The target is a NIPSNAP protein from Micromonospora purpureochromogenes, possibly a single domain of it, and the binder is a nanobody.

Target sequence: MTPGPVDYRARYMDDCWTHEASVLTGRPQLDGVRMLWCQEFYDGPLDGLAEWRGGEHWYVAVGPVWAERPRRYALHQLTPAQAAAAWQRHHLLDGYQRAAQAGADVAEQWDRAWAERPDHRGAPILGWFTD

Starting binder sequence: QVQLVESGGGLVQPGGSLRLSCAASGFILSLQLMGWFRQDPGKEREFVAALSRGGGYAAYADSVKGRFTISRDNAKNTLYLQMNNPKPEDTAVYYCARSLGMGSIRDISNYHYWGQGTQVTVSS

The site spans a strand and loop carrying the target's Glu40 to Asp43, and a helical surface that includes Gln97, Ala107, Trp110 and Asp111. Numbering is sequential along each chain and follows no antibody scheme. Edited residues are the binder's, and their contact partners are the target's. Nothing here is measured: all structures and outcomes are computed.

## Trial 1

In S52I+I105N+Y113W, the original Ser52 (CDR2) and Ile105 (CDR3) lie against the target's Tyr42, while Tyr113 (CDR3) touches Ala107 and hydrogen-bonds to its backbone. These edits yield a binder predicted to be tighter, and are carried forward. Ile52 reaches Cys16, Tyr42 and Trp66; Asn105 adds hydrogen bonds to the side chain and backbone of Asp43; Trp113 keeps only the packing. Binder backbone at 50, 52, 57 and 59 now hydrogen-bonds to Tyr42. Better anchoring of this target loop may explain the gain, though no edit is isolated.

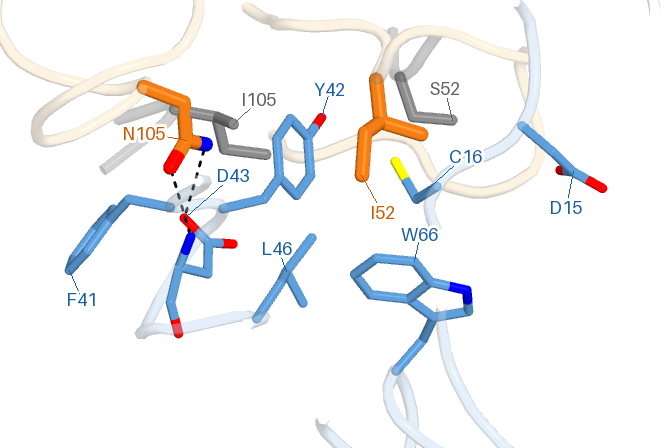
S52I and I105N near Cys16, Tyr42, Asp43 and Trp66, with old side chains gray, new ones orange and target residues blue. Here and below, any dashes link polar atoms that lie close in one sampled model; a bond that most other predictions lack is treated as absent in the text.

## Trial 2

G54N+A59N+N105V alters Gly54 and Ala59, whose backbones bond to the target's Asp14 and Tyr42 respectively, and Asn105, which bonds to Asp43. Predicted binding worsens sharply. No reliable pose emerges, so the cause is uncertain, although valine cannot supply asparagine's side-chain hydrogen bonds.

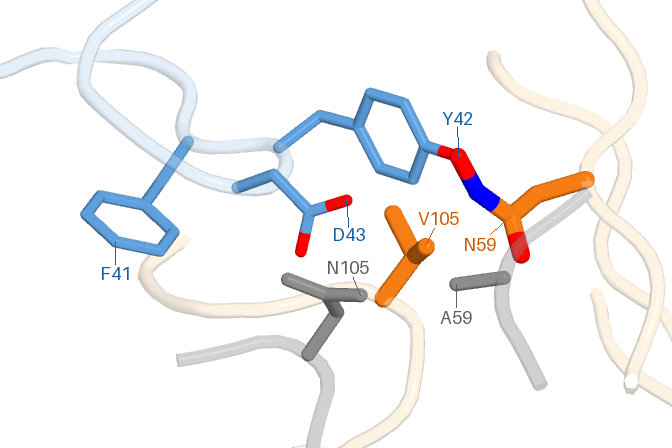
N105V and A59N beside the target's Phe41, Tyr42 and Asp43.

## Trial 3

R98K+L100I changes two CDR3 residues: Arg98, salt-bridged to the target's Asp111, and Leu100, resting on Gln97 and Trp110. With these included, the binder is expected to underperform the running best. Lys98 loses the bridge and only grazes Ala107, Ile100 touches just Ala100, and binder Gly101 loses its backbone bond to Phe41. Charge alone apparently cannot replace arginine's reach, and isoleucine's early branching may fit poorly.

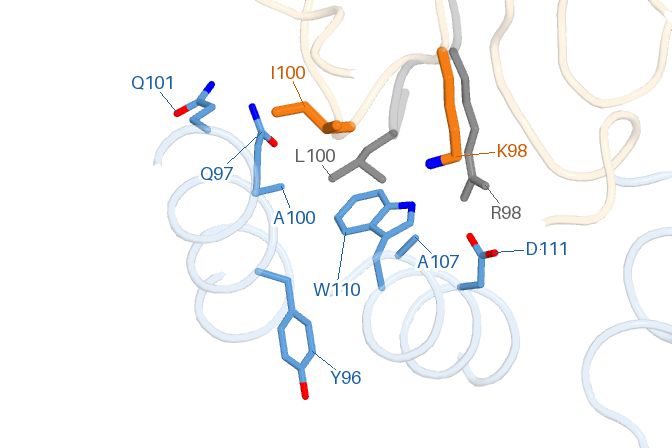
L100I and R98K near the target's Gln97, Ala100, Trp110 and Asp111.

## Trial 4

A58G+I108E replaces Ala58 (CDR2), which brushes the target's Tyr42, and Ile108 (CDR3), which has no lasting contact. The modelled interface is plausibly more stable, and both edits are retained. Neither position gains a partner, though binder Arg53 now packs against Glu40. The contacts do not readily explain the improvement.

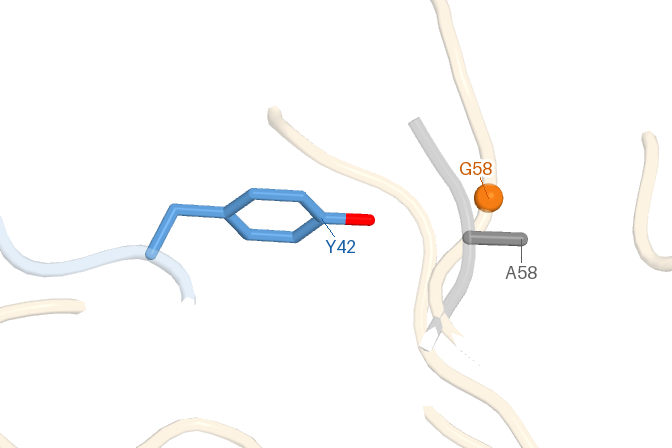
A58G beside the target's Tyr42.

## Trial 5

N105I+H112F removes Asn105, bonded to the target's Asp43, and His112, which lies on Ala100 and Gln101. The prediction is a large regression from the running best. Phe112 adds contact with Gln97, but Ile105 touches only Tyr42, and binder Ala50 and Tyr57 lose their backbone bonds to that tyrosine. Loss of the polar anchor at Asp43 probably contributes.

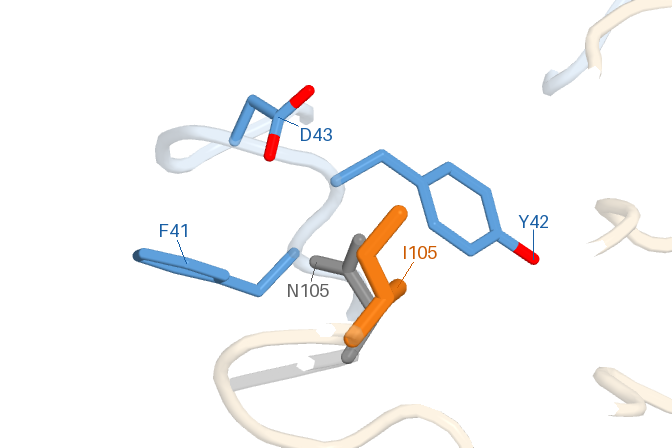
N105I beside the target's Phe41, Tyr42 and Asp43.

## Trial 6

L33P+N105I replaces Leu33 (CDR1), which sits against the target's Tyr42, and again the Asp43 partner Asn105. The computed verdict is a severely impaired binder. Both new residues touch Tyr42, but the same hydrogen bonds disappear as in trial 5. This repetition implicates N105I, although proline may impose its own backbone strain.

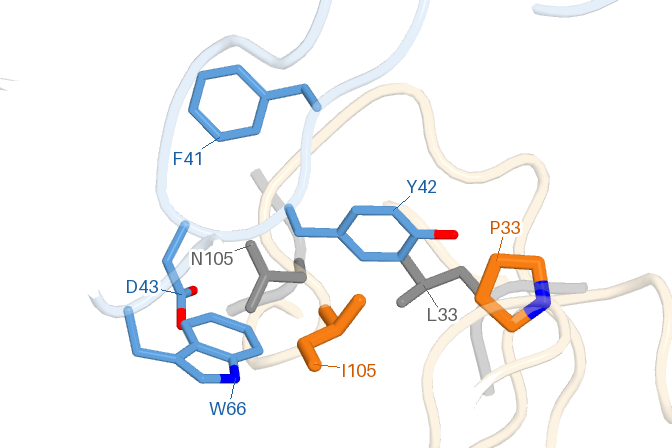
N105I and L33P near the target's Tyr42, Asp43 and Trp66.

## Trial 7

I52V+Y57L+G58A falls within CDR2, where Ile52 contacts the target's Cys16 and Tyr42, Tyr57 rests on Trp66 and bonds to Tyr42 through its backbone, and Gly58 skims Tyr42. The combination yields a far looser binder in the prediction. The model finds no dependable pose; smaller side chains at 52 and 57 may leave this aromatic patch poorly covered.

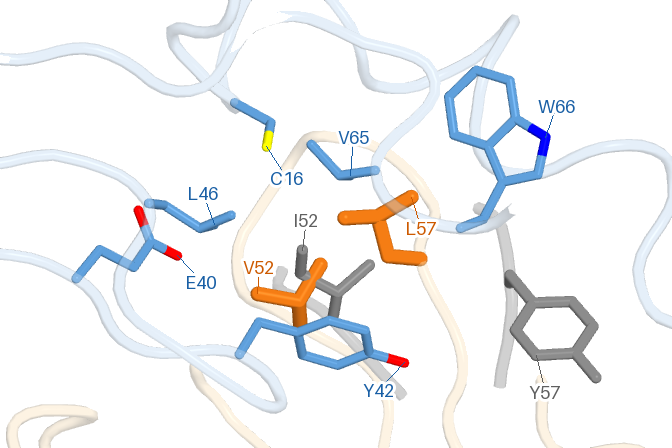
Y57L and I52V near the target's Cys16, Tyr42 and Trp66.

## Trial 8

I28D+L100F changes Ile28 (CDR1), by now without a stable contact, and Leu100, which touches the target's Gln97 and Trp110. Predicted binding improves, and this variant becomes the running best. Asp28 also has no partner, whereas Phe100 keeps both contacts and adds Ala100. The broad ring probably covers the helical surface better, though an indirect effect of Asp28 remains possible.

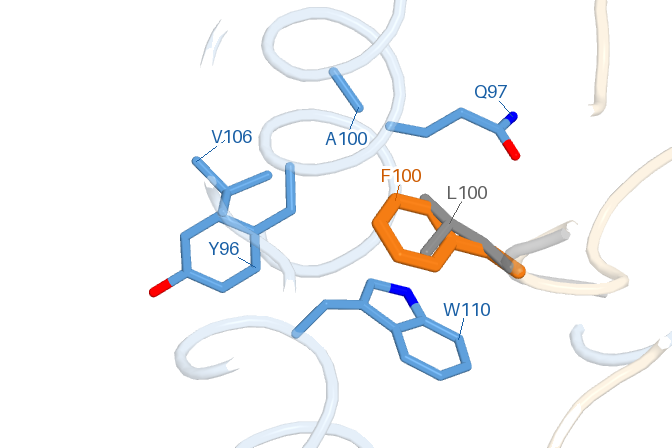
L100F among the target's Gln97, Ala100 and Trp110.

## Trial 9

G55V+R106P replaces Gly55 (CDR2), which has no persistent contact, and Arg106 (CDR3), salt-bridged to the target's Asp43. With this pair, the binder is expected to fall far behind the running best. Its placement cannot be modelled reliably. Proline cannot form the bridge, and either edit might distort its loop.

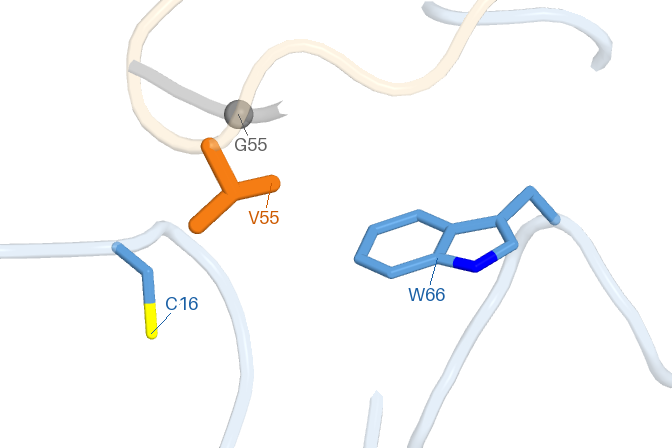
G55V, laid onto the earlier design's pose, near the target's Cys16 and Trp66.

## Trial 10

Q32F+F100L+W113Y alters Gln32 (CDR1), hydrogen-bonded to the target's Asp111; Phe100, on Gln97, Ala100 and Trp110; and Trp113, on Ala107. The modelled interface is much less stable. Phe32 meets Asp111 without a hydrogen bond, and Leu100 gives up Ala100. Binder Arg53 leaves Trp114 and approaches the like-charged Arg117. These changes seem to outweigh new hydrogen bonds, including those from Leu100 to Trp110 and Tyr113 to Ala107.

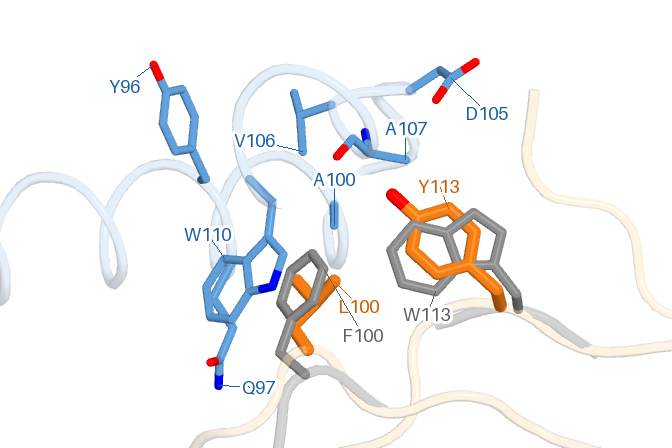
F100L and W113Y near the target's Gln97, Ala100, Ala107 and Trp110.

## Trial 11

I52K+G55R+N105I changes Ile52, on the target's Tyr42; Gly55, without a partner; and Asn105, bonded to Asp43. The result is a large predicted regression. Lys52 and Arg55 form salt bridges with Glu40 and Asp14 respectively, while Ile105 touches Asp43 but cannot hydrogen-bond through its side chain. The added charge pairs apparently fail to compensate, and may carry desolvation costs of their own.

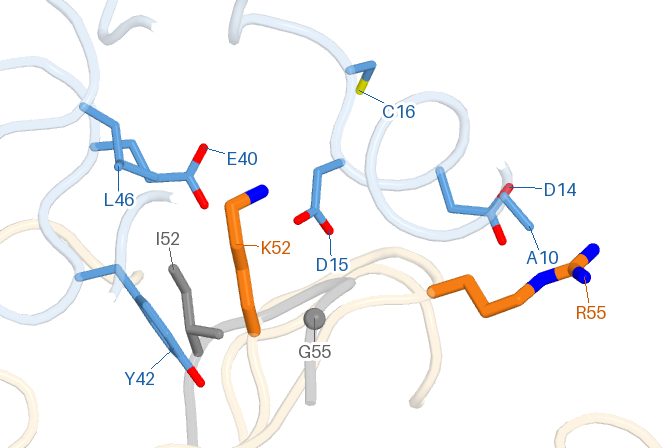
I52K and G55R near the target's Asp14, Glu40 and Tyr42.

## Trial 12

S104L+W113N replaces Ser104 (CDR3), in light contact with the target's Phe41, and Trp113, which covers Ala107. The computed verdict is a heavily impaired binder. Leu104 packs against Phe41, but Asn113 holds no contact. A small polar residue probably cannot cover Ala107 as a ring does, though crowding at 104 is not excluded.

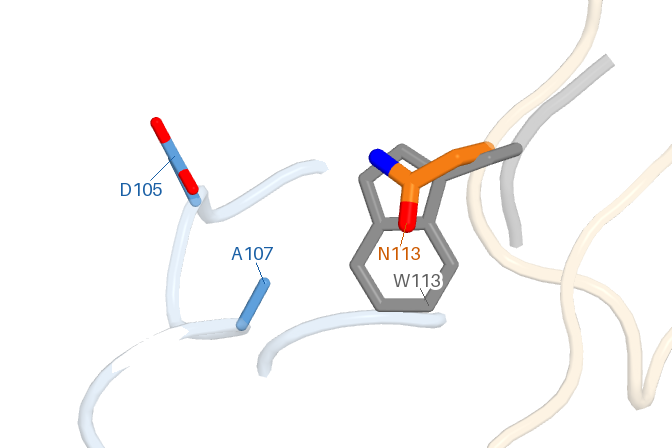
W113N near the target's Asp105 and Ala107.

## Trial 13

I52V+G101N+W113M alters Ile52, on the target's Tyr42; Gly101, paired backbone to backbone with Phe41; and Trp113, on Ala107. Together they yield a binder predicted to be much looser. Val52 still touches Tyr42, and Asn101 bonds to Glu40 and the Phe41 backbone, but the backbone pairing is gone. Met113 makes no lasting contact, and binder Arg98 loses its bridge to Asp111. Both halves of the site appear disturbed.

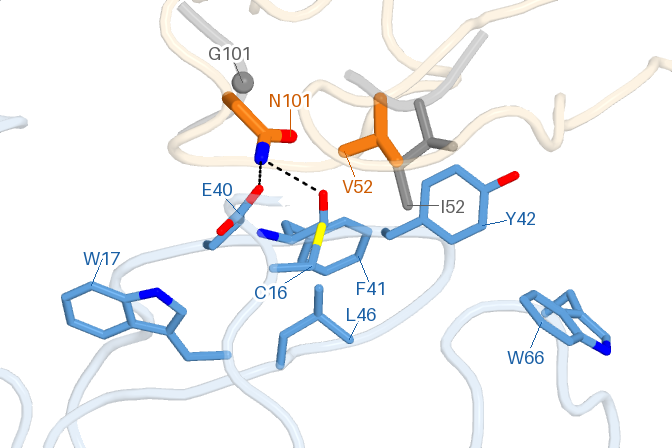
I52V and G101N near the target's Glu40, Phe41 and Tyr42.

## Trial 14

G54D+G55L+F100L replaces two CDR2 glycines that currently lack steady contacts, and Phe100, which lies on the target's Gln97, Ala100 and Trp110. Predicted binding worsens. Asp54 grazes Met13 and Leu55 reaches Tyr42, but Leu100 loses Ala100, and binder Arg53 no longer packs against Glu40 or Trp114. Reduced coverage at 100 and a shifted CDR2 could both contribute.

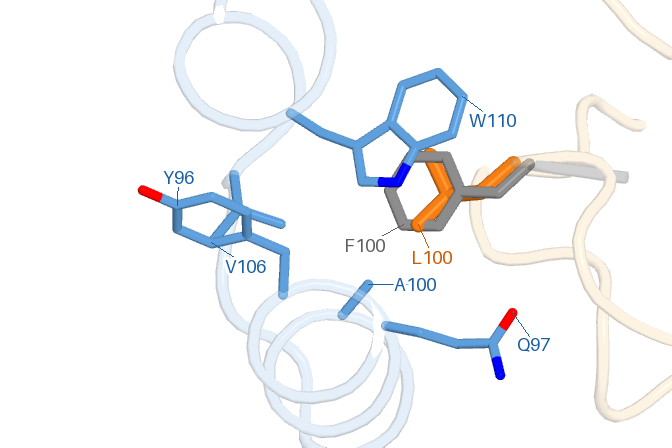
F100L among the target's Gln97, Ala100 and Trp110.

## Trial 15

R53I+Y57L+G101V removes Arg53, which bridges to the target's Glu40 and lies on Trp114; Tyr57, on Trp66; and Gly101, paired with Phe41. With these edits, the binder is expected to trail the running best by a wide margin. No trustworthy pose is obtained. Isoleucine cannot pair with Glu40, and valine may crowd the strand, but the effects are inseparable.

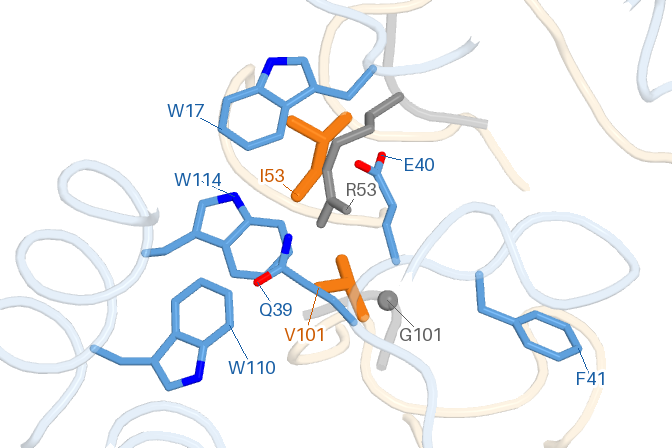
R53I and G101V near the target's Glu40, Phe41, Trp110 and Trp114.

## Trial 16

R53I+A59L+F100I changes Arg53, the partner of the target's Glu40; Ala59, close against Tyr42; and Phe100, on the helical surface. The interface is predicted to be far less stable. Again the binder has no well-defined placement. The shared R53I makes the lost salt bridge a suspect, without clearing the other edits.

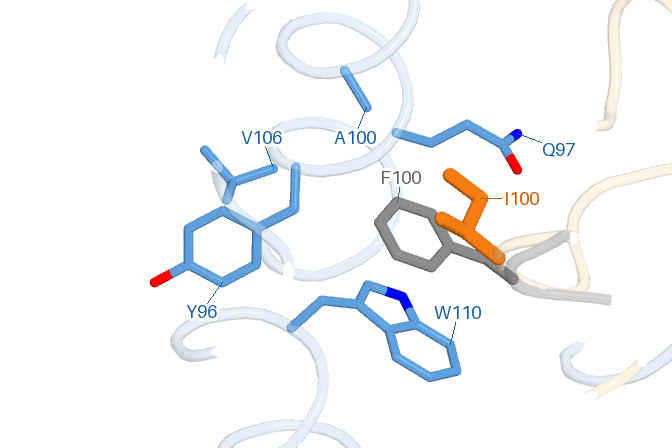
F100I, laid onto the earlier design's pose, near the target's Gln97, Ala100 and Trp110.

## Trial 17

L31Q+I52Q replaces Leu31 (CDR1), which touches the target's Arg9 and Tyr12, and Ile52, which rests on Tyr42. The prediction shows essentially no change from the running best, which is kept. Gln31 loses both contacts, while Gln52 stays against Tyr42 and hydrogen-bonds to Glu40. Either the Leu31 contacts matter little or the new bond offsets their loss.

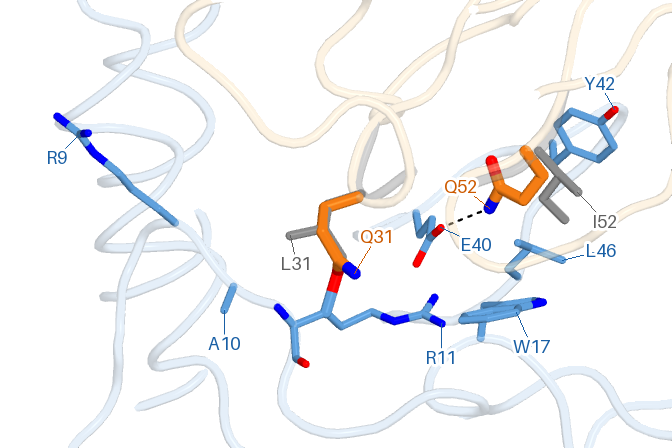
I52Q and L31Q near the target's Arg9, Glu40 and Tyr42.

## Trial 18

L33W+S109T alters Leu33, against the target's Tyr42, and Ser109 (CDR3), which skims Gln101. The computed verdict is a greatly impaired binder. Trp33 bonds to Glu40 and packs against Glu40, Phe41, Tyr42 and Leu46, while Thr109 remains marginal. These richer contacts do not explain the decline; the bulky indole may strain the fit.

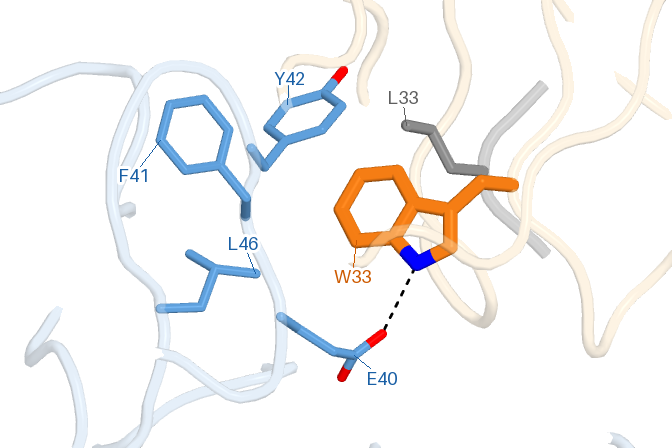
L33W among the target's Glu40, Phe41, Tyr42 and Leu46.

## The resulting design

The best design overall comes from trial 8 and carries I28D+S52I+A58G+L100F+I105N+I108E+Y113W. It is predicted to bind far better than the starting nanobody, with a confidently modelled interface.

Final binder sequence: QVQLVESGGGLVQPGGSLRLSCAASGFDLSLQLMGWFRQDPGKEREFVAALIRGGGYGAYADSVKGRFTISRDNAKNTLYLQMNNPKPEDTAVYYCARSFGMGSNRDESNYHWWGQGTQVTVSS

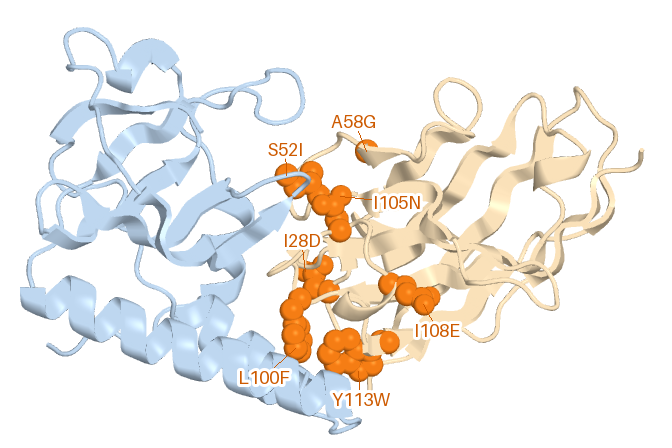
The whole final complex, with the target pale blue, the binder pale orange and side chains that differ from the start as orange spheres.

## What the predictions favor

Because edits always come in groups, single-position preferences remain inferences. Along the target's strand and loop, the predictions favor enclosing Tyr42 with binder Leu33, Ile52 and Ala59 and hydrogen bonds from the CDR2 backbone, with Tyr57 covering Trp66. Glutamine also appears acceptable at 52. The acidic residues call for polar partners: binder Asn105 and Arg106 for Asp43, and Arg53 for Glu40. Glycine at 101 suits backbone pairing with Phe41.

On the helical surface, the predictions favor binder Phe100 over the target's Gln97, Ala100 and Trp110, an aromatic residue at 113 over Ala107, and binder Arg98 and Gln32 facing Asp111.

They disfavor aliphatic residues at 53 and 105, nonaromatic residues at 113, proline or tryptophan at 33, and replacement of the glycines at 54, 55 and 101. Extra contacts or salt bridges do not by themselves improve predicted binding, particularly when they come at the expense of existing polar anchors.